Substitutions in a nanobody directed against an O-methyltransferase

Target, an O-methyltransferase from Alphaproteobacteria: MKRTGEFFAWLVCVLKPNQVVEIGSAFGVSGMYWCAGLSALRAGEFTGFEPNSAWSPYAKSNITAILKDARLIKGTFEENLAEAPDSIDLAFIDAIHTPEFVDTQLNLVLERSHKGTLIVLDDIRFSTEMSDYWLQVRDDARFSAAFEFTRRVGFLEFSG

Starting nanobody: DVQLVESGGGVVQPGGSLRLSCVASGYTLSYLSMGWYRQAPGKEREKVAHILLAGFTNYADSAKGRFTISRDESKNTVYLQMNSLRPEDTAAYYCRALPSPTLEYYWGQGTLVTVSS

Predicted structure:
Amino acid sequence: MKRTGEFFAWLVCVLKPNQVVEIGSAFGVSGMYWCAGLSALRAGEFTGFEPNSAWSPYAKSNITAILKDARLIKGTFEENLAEAPDSIDLAFIDAIHTPEFVDTQLNLVLERSHKGTLIVLDDIRFSTEMSDYWLQVRDDARFSAAFEFTRRVGFLEFSG
Amino acid sequence: DVQLVESGGGVVQPGGSLRLSCVASGYTLSYLSMGWYRQAPGKEREKVAHILLAGFTNYADSAKGRFTISRDESKNTVYLQMNSLRPEDTAAYYCRALPSPTLEYYWGQGTLVTVSS
Repeated sequence: MKRTGEFFAWLVCVLKPNQVVEIGSAFGVSGMYWCAGLSALRAGEFTGFEPNSAWSPYAKSNITAILKDARLIKGTFEENLAEAPDSIDLAFIDAIHTPEFVDTQLNLVLERSHKGTLIVLDDIRFSTEMSDYWLQVRDDARFSAAFEFTRRVGFLEFSG
Repeated sequence: DVQLVESGGGVVQPGGSLRLSCVASGYTLSYLSMGWYRQAPGKEREKVAHILLAGFTNYADSAKGRFTISRDESKNTVYLQMNSLRPEDTAAYYCRALPSPTLEYYWGQGTLVTVSS
């Protein structure tokens, strides 16, 4: 996570997103890096979603230690859409690594996205099924660009 | 609000083919996912194949290369073409859908597939 997390923080500093969403915060490790980028900018907001009640208090504690106003929603993204920002600039999808869950979350994110919104998918080679899904989605006409980092993280730029 | 009705099951010899159909009815904006599960006697229900909103397909390893999922959006129907059937494919096959905006899973009643000589 350290090298990937440092890349995430750098990416935030370069892209300067106003609204960052994380789906699947777990203990908040990746969220701390997203929040570190926003804290360095002194701008932008973070909202994370984590349904596991054993994990979400730690995630909240970890991210708010870095970005005071960061929000951690206890629950799934799908069931808590009212808590999501109306316009997302960057979304990190890192919950359950199956095509059905990832694609569902992707489409819900796209409903709240605009031209240039960056969608970040973790663990695109988690399984044969995820690898096959990534090959299909990266070529989808809804995206103006698709990239990979370390063969693990996929990036999709929404064309609007 | 969504109802799913499967058809196309039956008895077939090893090496044969069957095409299952699942007709969806009821109000929805779209289907985020539609797909097939199966349950053999004494076994847990397992995924066979999904077709996703944009038309992406996803297969369990046991189905890949032999089964093809497809969709006819004009008829709100999802198909599972099953080729090169084996006795191990004997199961009840269930259609499952995830419609928008309800975001709740709906199941059909199932259709039986028996592969035997």

Residues are numbered sequentially along each chain, without an antibody numbering scheme. All structures and binding outcomes here were computed from models, and none was measured.

The site was a largely helical, acidic surface of the target. The binder's CDR2 lay across target P99, E100, D103, N107, Y133, Q136, V137 and D140, while CDR3 reached target E78. Binder K47, K64 and R96 formed salt bridges with target E129, D132 and E100, respectively. Every substitution below was in the binder, and each variant was compared with the reference, the best design up to that point.

F56K + R96W altered CDR2 and CDR3. F56 had rested against target Y133, Q136, V137 and D140, and R96 had paired with target E100. The predicted effect on binding was a large reduction, and no reliable pose emerged. Losing an aromatic contact, a salt bridge or both could have been responsible.

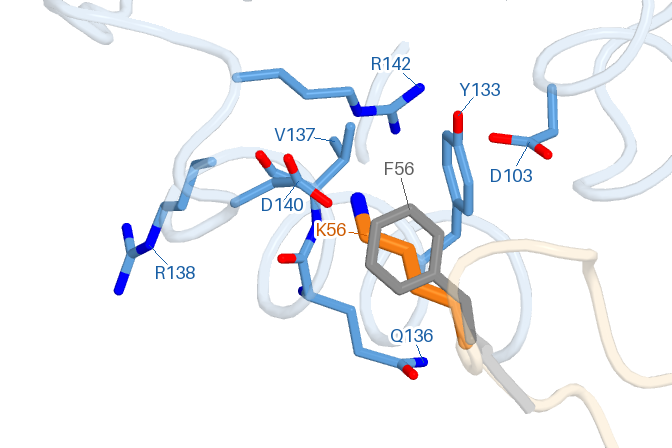
F56K on the earlier pose, with the old side chain gray, the new one orange and target residues, including Y133, Q136, V137 and D140, blue. Each close-up shows one of several predicted models, with close polar atoms joined by dashes; the text counts only contacts that most of the models share.

A54S + L103F changed a CDR2 alanine that only grazed target D140 and R142, and a CDR3 leucine lying against target E78. By the model's reckoning, this variant was a stronger binder, and it became the reference. S54 hydrogen-bonded to target D103, N107 and R142, and the backbones of binder L53 and S54 also bonded to D103. F103 covered target E78, F101 and T104. A small hydroxyl plausibly suited the polar cluster, although the two substitutions shared the result.

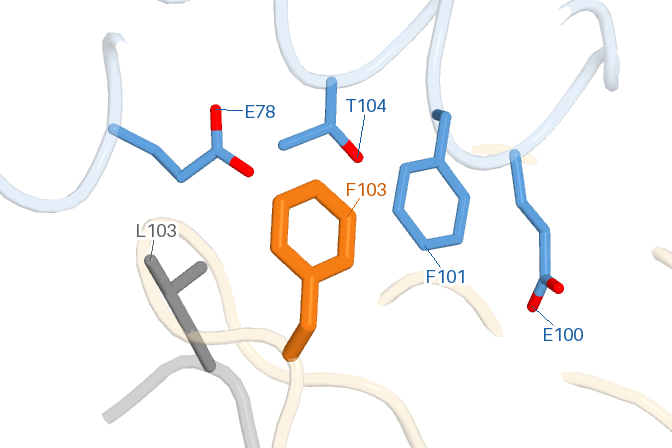
L103F beside target E78, E100, F101 and T104, with the old binder laid onto the new pose.

F103L + Y105R modified CDR3, where F103 touched target E78, F101 and T104, and Y105 brushed target E100 and F101. The change was predicted to hurt binding. Neither new residue held a steady contact, and the bridge from binder R96 to target E100 disappeared, suggesting that the loop had become less well seated.

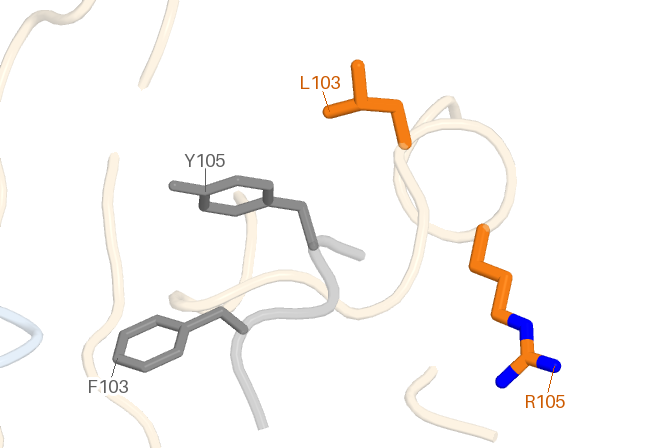
F103L + Y105R, with no target residue near enough to be drawn.

L52A + Y105K shortened a CDR2 leucine nestled among target P99, E100, D103 and Y133, and replaced the lightly engaged Y105. Against the reference, this pair lost heavily on predicted binding. The model could not place the variant with confidence, and either substitution might have been the cause.

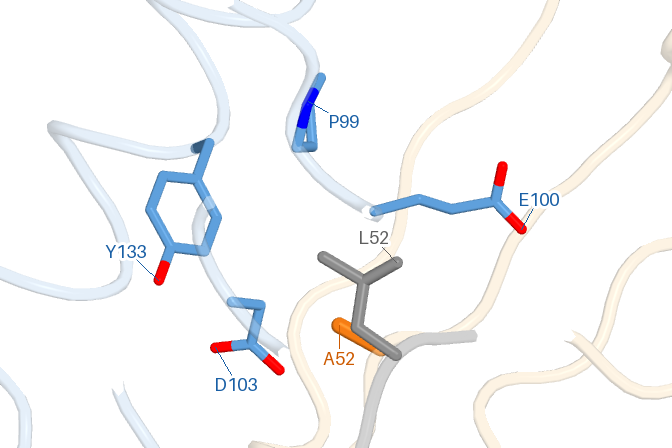
L52A on the earlier pose, among target P99, E100, D103 and Y133.

L52A was then made alone, trimming the same leucine. The binder ended up far weaker in the prediction, again without a dependable pose. This substitution was therefore sufficient for a large loss, probably because a methyl group could not fill the space between target P99 and Y133.

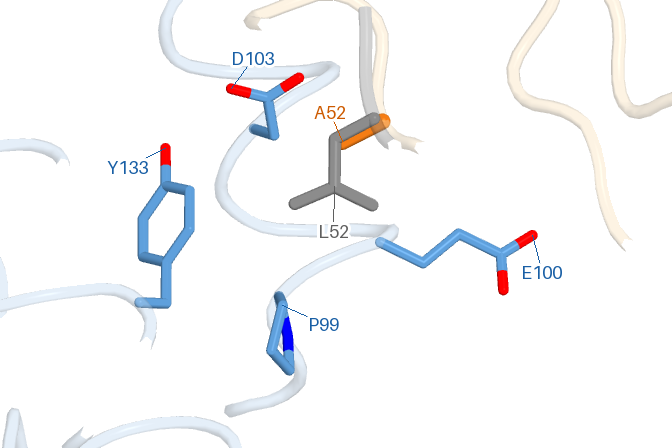
L52A with target P99, E100, D103 and Y133.

S54A + F56M removed the hydroxyl bonded to target D103, N107 and R142, along with the ring lying on target Y133, Q136, V137 and D140. The computed effect on binding was a steep reduction, with no convincing pose. The starting design had docked with alanine at 54, which cast some suspicion on the methionine without isolating it.

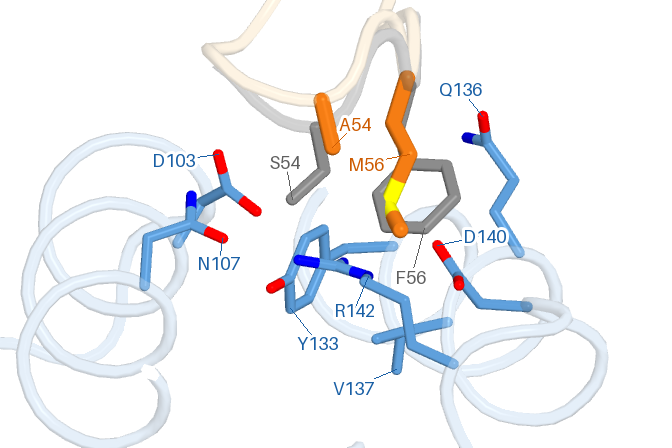
S54A + F56M near target D103, N107, Y133, Q136, V137, D140 and R142.

S33A + N58G changed a CDR1 serine that by now scarcely reached target E100, and a CDR2 asparagine lying against target E129. The model rated this variant a stronger binder, and it became the reference. A33 packed against target E100, while G58 made no lasting contact. Binder K47 gained a salt bridge to target E100 and packed against E129, and binder H50 shifted from target E100 to P99. The smaller residues may together have made room for their neighbours to settle.

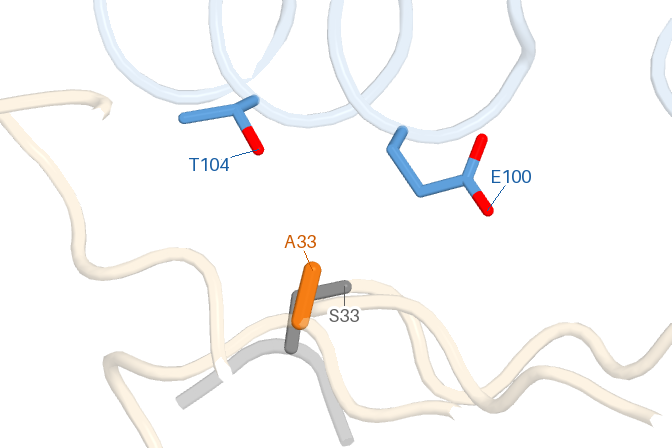
S33A beside target E100 and T104.

H50F replaced the CDR2 histidine that now sat against target P99. The change hurt predicted binding severely and left no trustworthy pose. Phenylalanine is somewhat larger and cannot hydrogen-bond, so it may have fitted poorly so close to target E100 and E129.

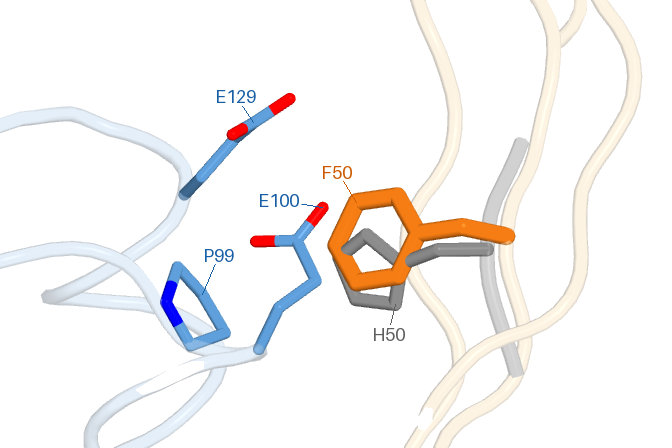
H50F near target P99, E100 and E129.

P101R replaced a CDR3 proline resting on target L108. Against the reference, it lost on predicted binding. The arginine found no stable partner, and binder L53 lost its contacts with target D103 and T104. Proline probably supplied both a nonpolar contact and a restraint on the loop's shape.

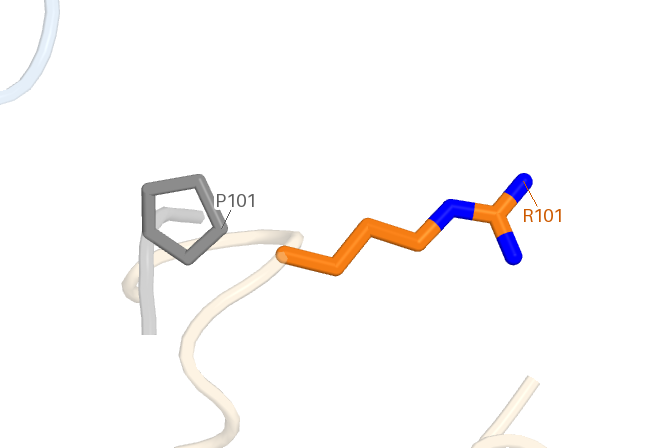
P101R, with no target residue close enough to appear.

L52E + F103Y put a charge in place of the leucine among target P99, E100, D103 and Y133, and added a hydroxyl to the ring touching target E78, F101, T104 and Q105. With these substitutions the binder was expected to be much weaker. It adopted a different pose, with E52 against target F147 and the like-charged E148, and Y103 just reaching target D89. Repulsion of E52 by target E100 and D103 could explain the departure from the original site.

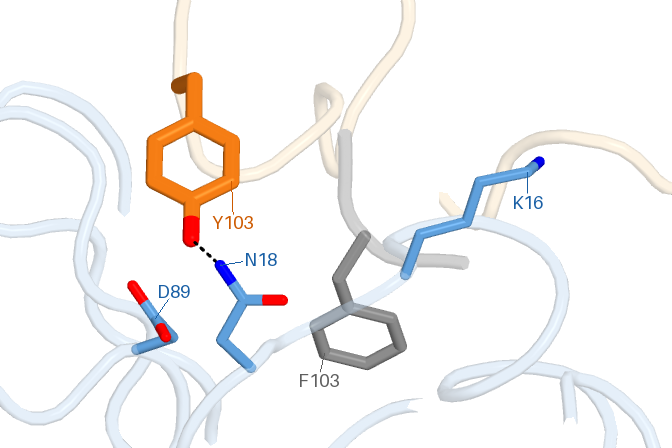
F103Y near target K16, N18 and D89, with the old binder laid onto the new pose.

L52M exchanged the same leucine for an unbranched hydrophobic residue of similar size. The modelled effect on binding was a large reduction, and the pose was uncertain. Hydrophobicity alone seemed insufficient at this position, where leucine's branched shape apparently mattered.

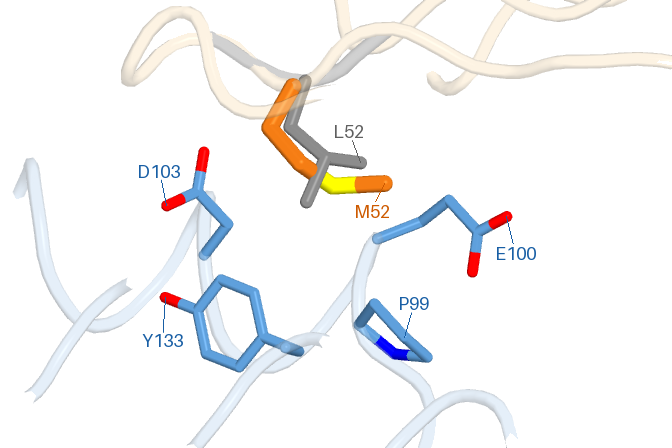
L52M among target P99, E100, D103 and Y133.

F103A + Y105R removed two CDR3 rings, the first against target E78, F101, T104 and Q105, and the second now against target F101. By the model's estimate, this variant was a weaker binder. Neither replacement kept a steady contact, binder L98 left target F101, and binder R96 lost its bridge to target E100. The loop had probably given up too much nonpolar cover around target F101.

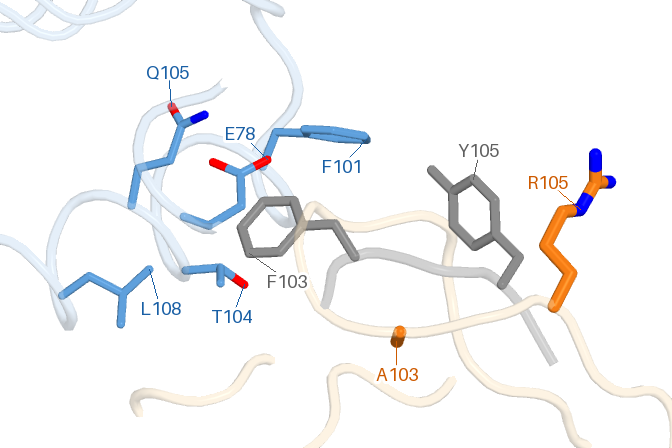
F103A + Y105R near target E78, F101, T104, Q105 and L108.

T57A changed a CDR2 residue whose backbone hydrogen-bonded to target Q136. The change was predicted to hurt binding greatly. That bond survived, but the bridge from binder R96 to target E100 was lost, and binder L53 slid from target T104 to N107. The local contacts did not explain the loss, although threonine may have supported the conformation of CDR2.

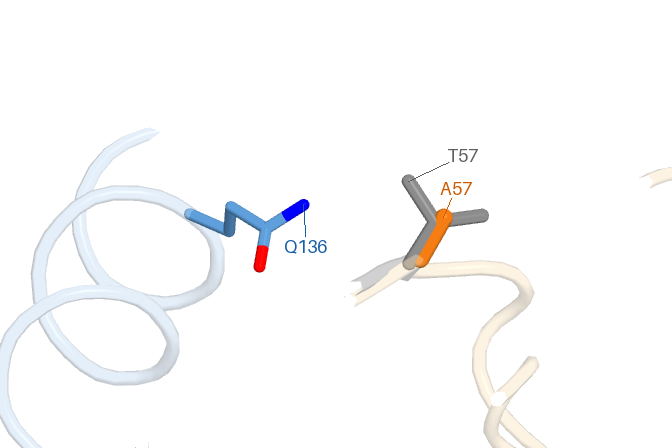
T57A beside target Q136.

L52Y + F103S enlarged the leucine among target P99, E100, D103 and Y133, and shrank the residue covering target E78, F101, T104 and Q105. Against the reference, the pair lost by a wide margin in the prediction. Y52 kept its other neighbours but missed target Y133, S103 had no steady partner, and binder K47 and H50 lost their respective contacts with target E100 and P99. A poor fit at 52, lost packing at 103 or both could account for this.

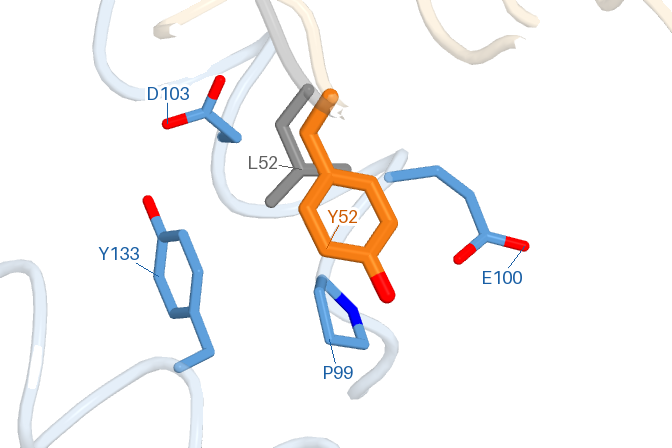
L52Y with target P99, E100, D103 and Y133.

F103L alone restored the original leucine in place of the ring on target E78, F101, T104 and Q105. The binder ended up stronger in the model, and this variant became the reference. L103 retained all those contacts except Q105, so the contacts did not explain the gain. In hindsight, A54S seemed the likelier source of the improvement in A54S + L103F, and Y105R the likelier liability in F103L + Y105R, although those variants preceded the substitutions at 33 and 58.

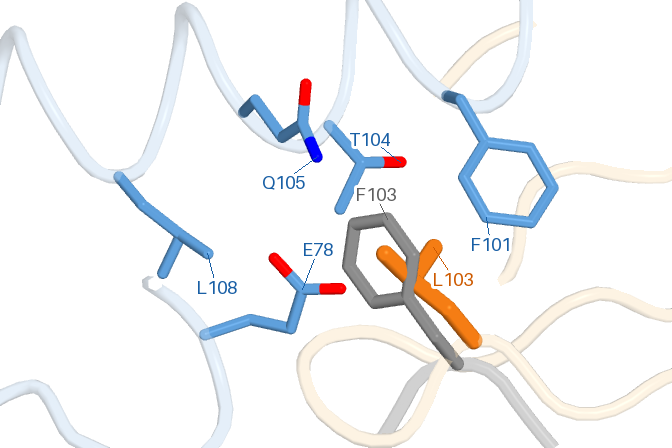
F103L with target E78, F101, T104, Q105 and L108.

S54G + L103K removed the serine bonded to target D103, N107 and R142, and put a charge in place of the leucine on target E78, F101 and T104. The predicted effect on binding was a sharp reduction, with no credible pose. Lost hydrogen bonds, a looser CDR2 backbone or a charge against target F101 might each have contributed.

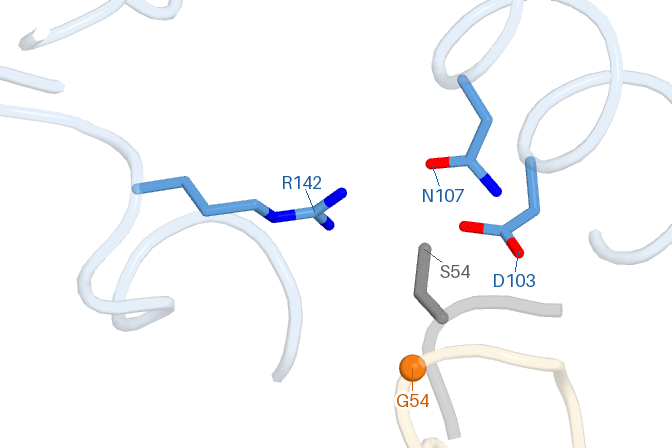
S54G beside target D103, N107 and R142.

S100V replaced a CDR3 serine that only skimmed target T104 and L108. The model judged this variant a weaker binder. Valine touched the same residues just as lightly, so the added hydrophobic bulk brought no evident packing, and the contacts left the decline unexplained.

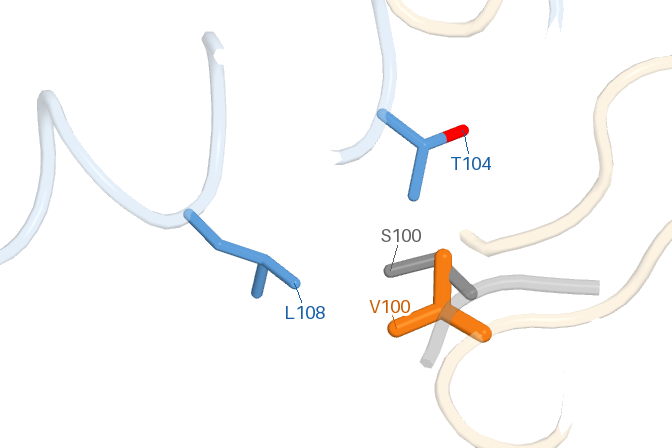
S100V near target T104 and L108.

The best design overall was the F103L variant, which differed from the start by S33A + A54S + N58G. It was predicted to bind far better than the starting nanobody, with a confidently modelled interface.

Final nanobody: DVQLVESGGGVVQPGGSLRLSCVASGYTLSYLAMGWYRQAPGKEREKVAHILLSGFTGYADSAKGRFTISRDESKNTVYLQMNSLRPEDTAAYYCRALPSPTLEYYWGQGTLVTVSS

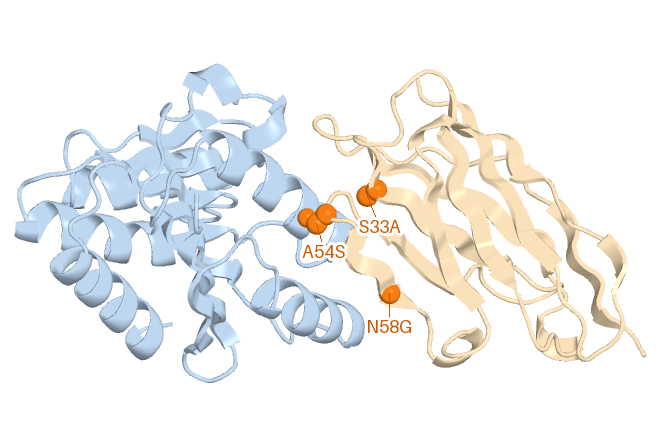
The final complex, with the target pale blue, the binder pale orange and side chains that differ from the start shown as orange spheres.

For this target, the predictions favored a closely fitted CDR2. Its centre was leucine at 52, among target P99, E100, D103 and Y133, and every variant that replaced it fared far worse. Histidine at 50 and threonine at 57 were also preferred. Results from paired substitutions supported phenylalanine at 56 against target Y133 and V137, serine at 54 for hydrogen bonds to target D103, N107 and R142, and small residues at 33 and 58. In CDR3, the predictions favored serine at 100, proline at 101 against target L108, and leucine at 103 against target E78, F101 and T104, with tyrosine retained at 105.

Binder K47, K64 and R96 supplied salt bridges to target E100, E129 and D132 in the final model. Nevertheless, every variant that introduced lysine or arginine, at 56, 101, 103 or 105, was predicted to bind worse, though usually alongside another substitution. The predictions thus favored keeping the existing salt bridges and avoiding new charges where nonpolar side chains packed against the target.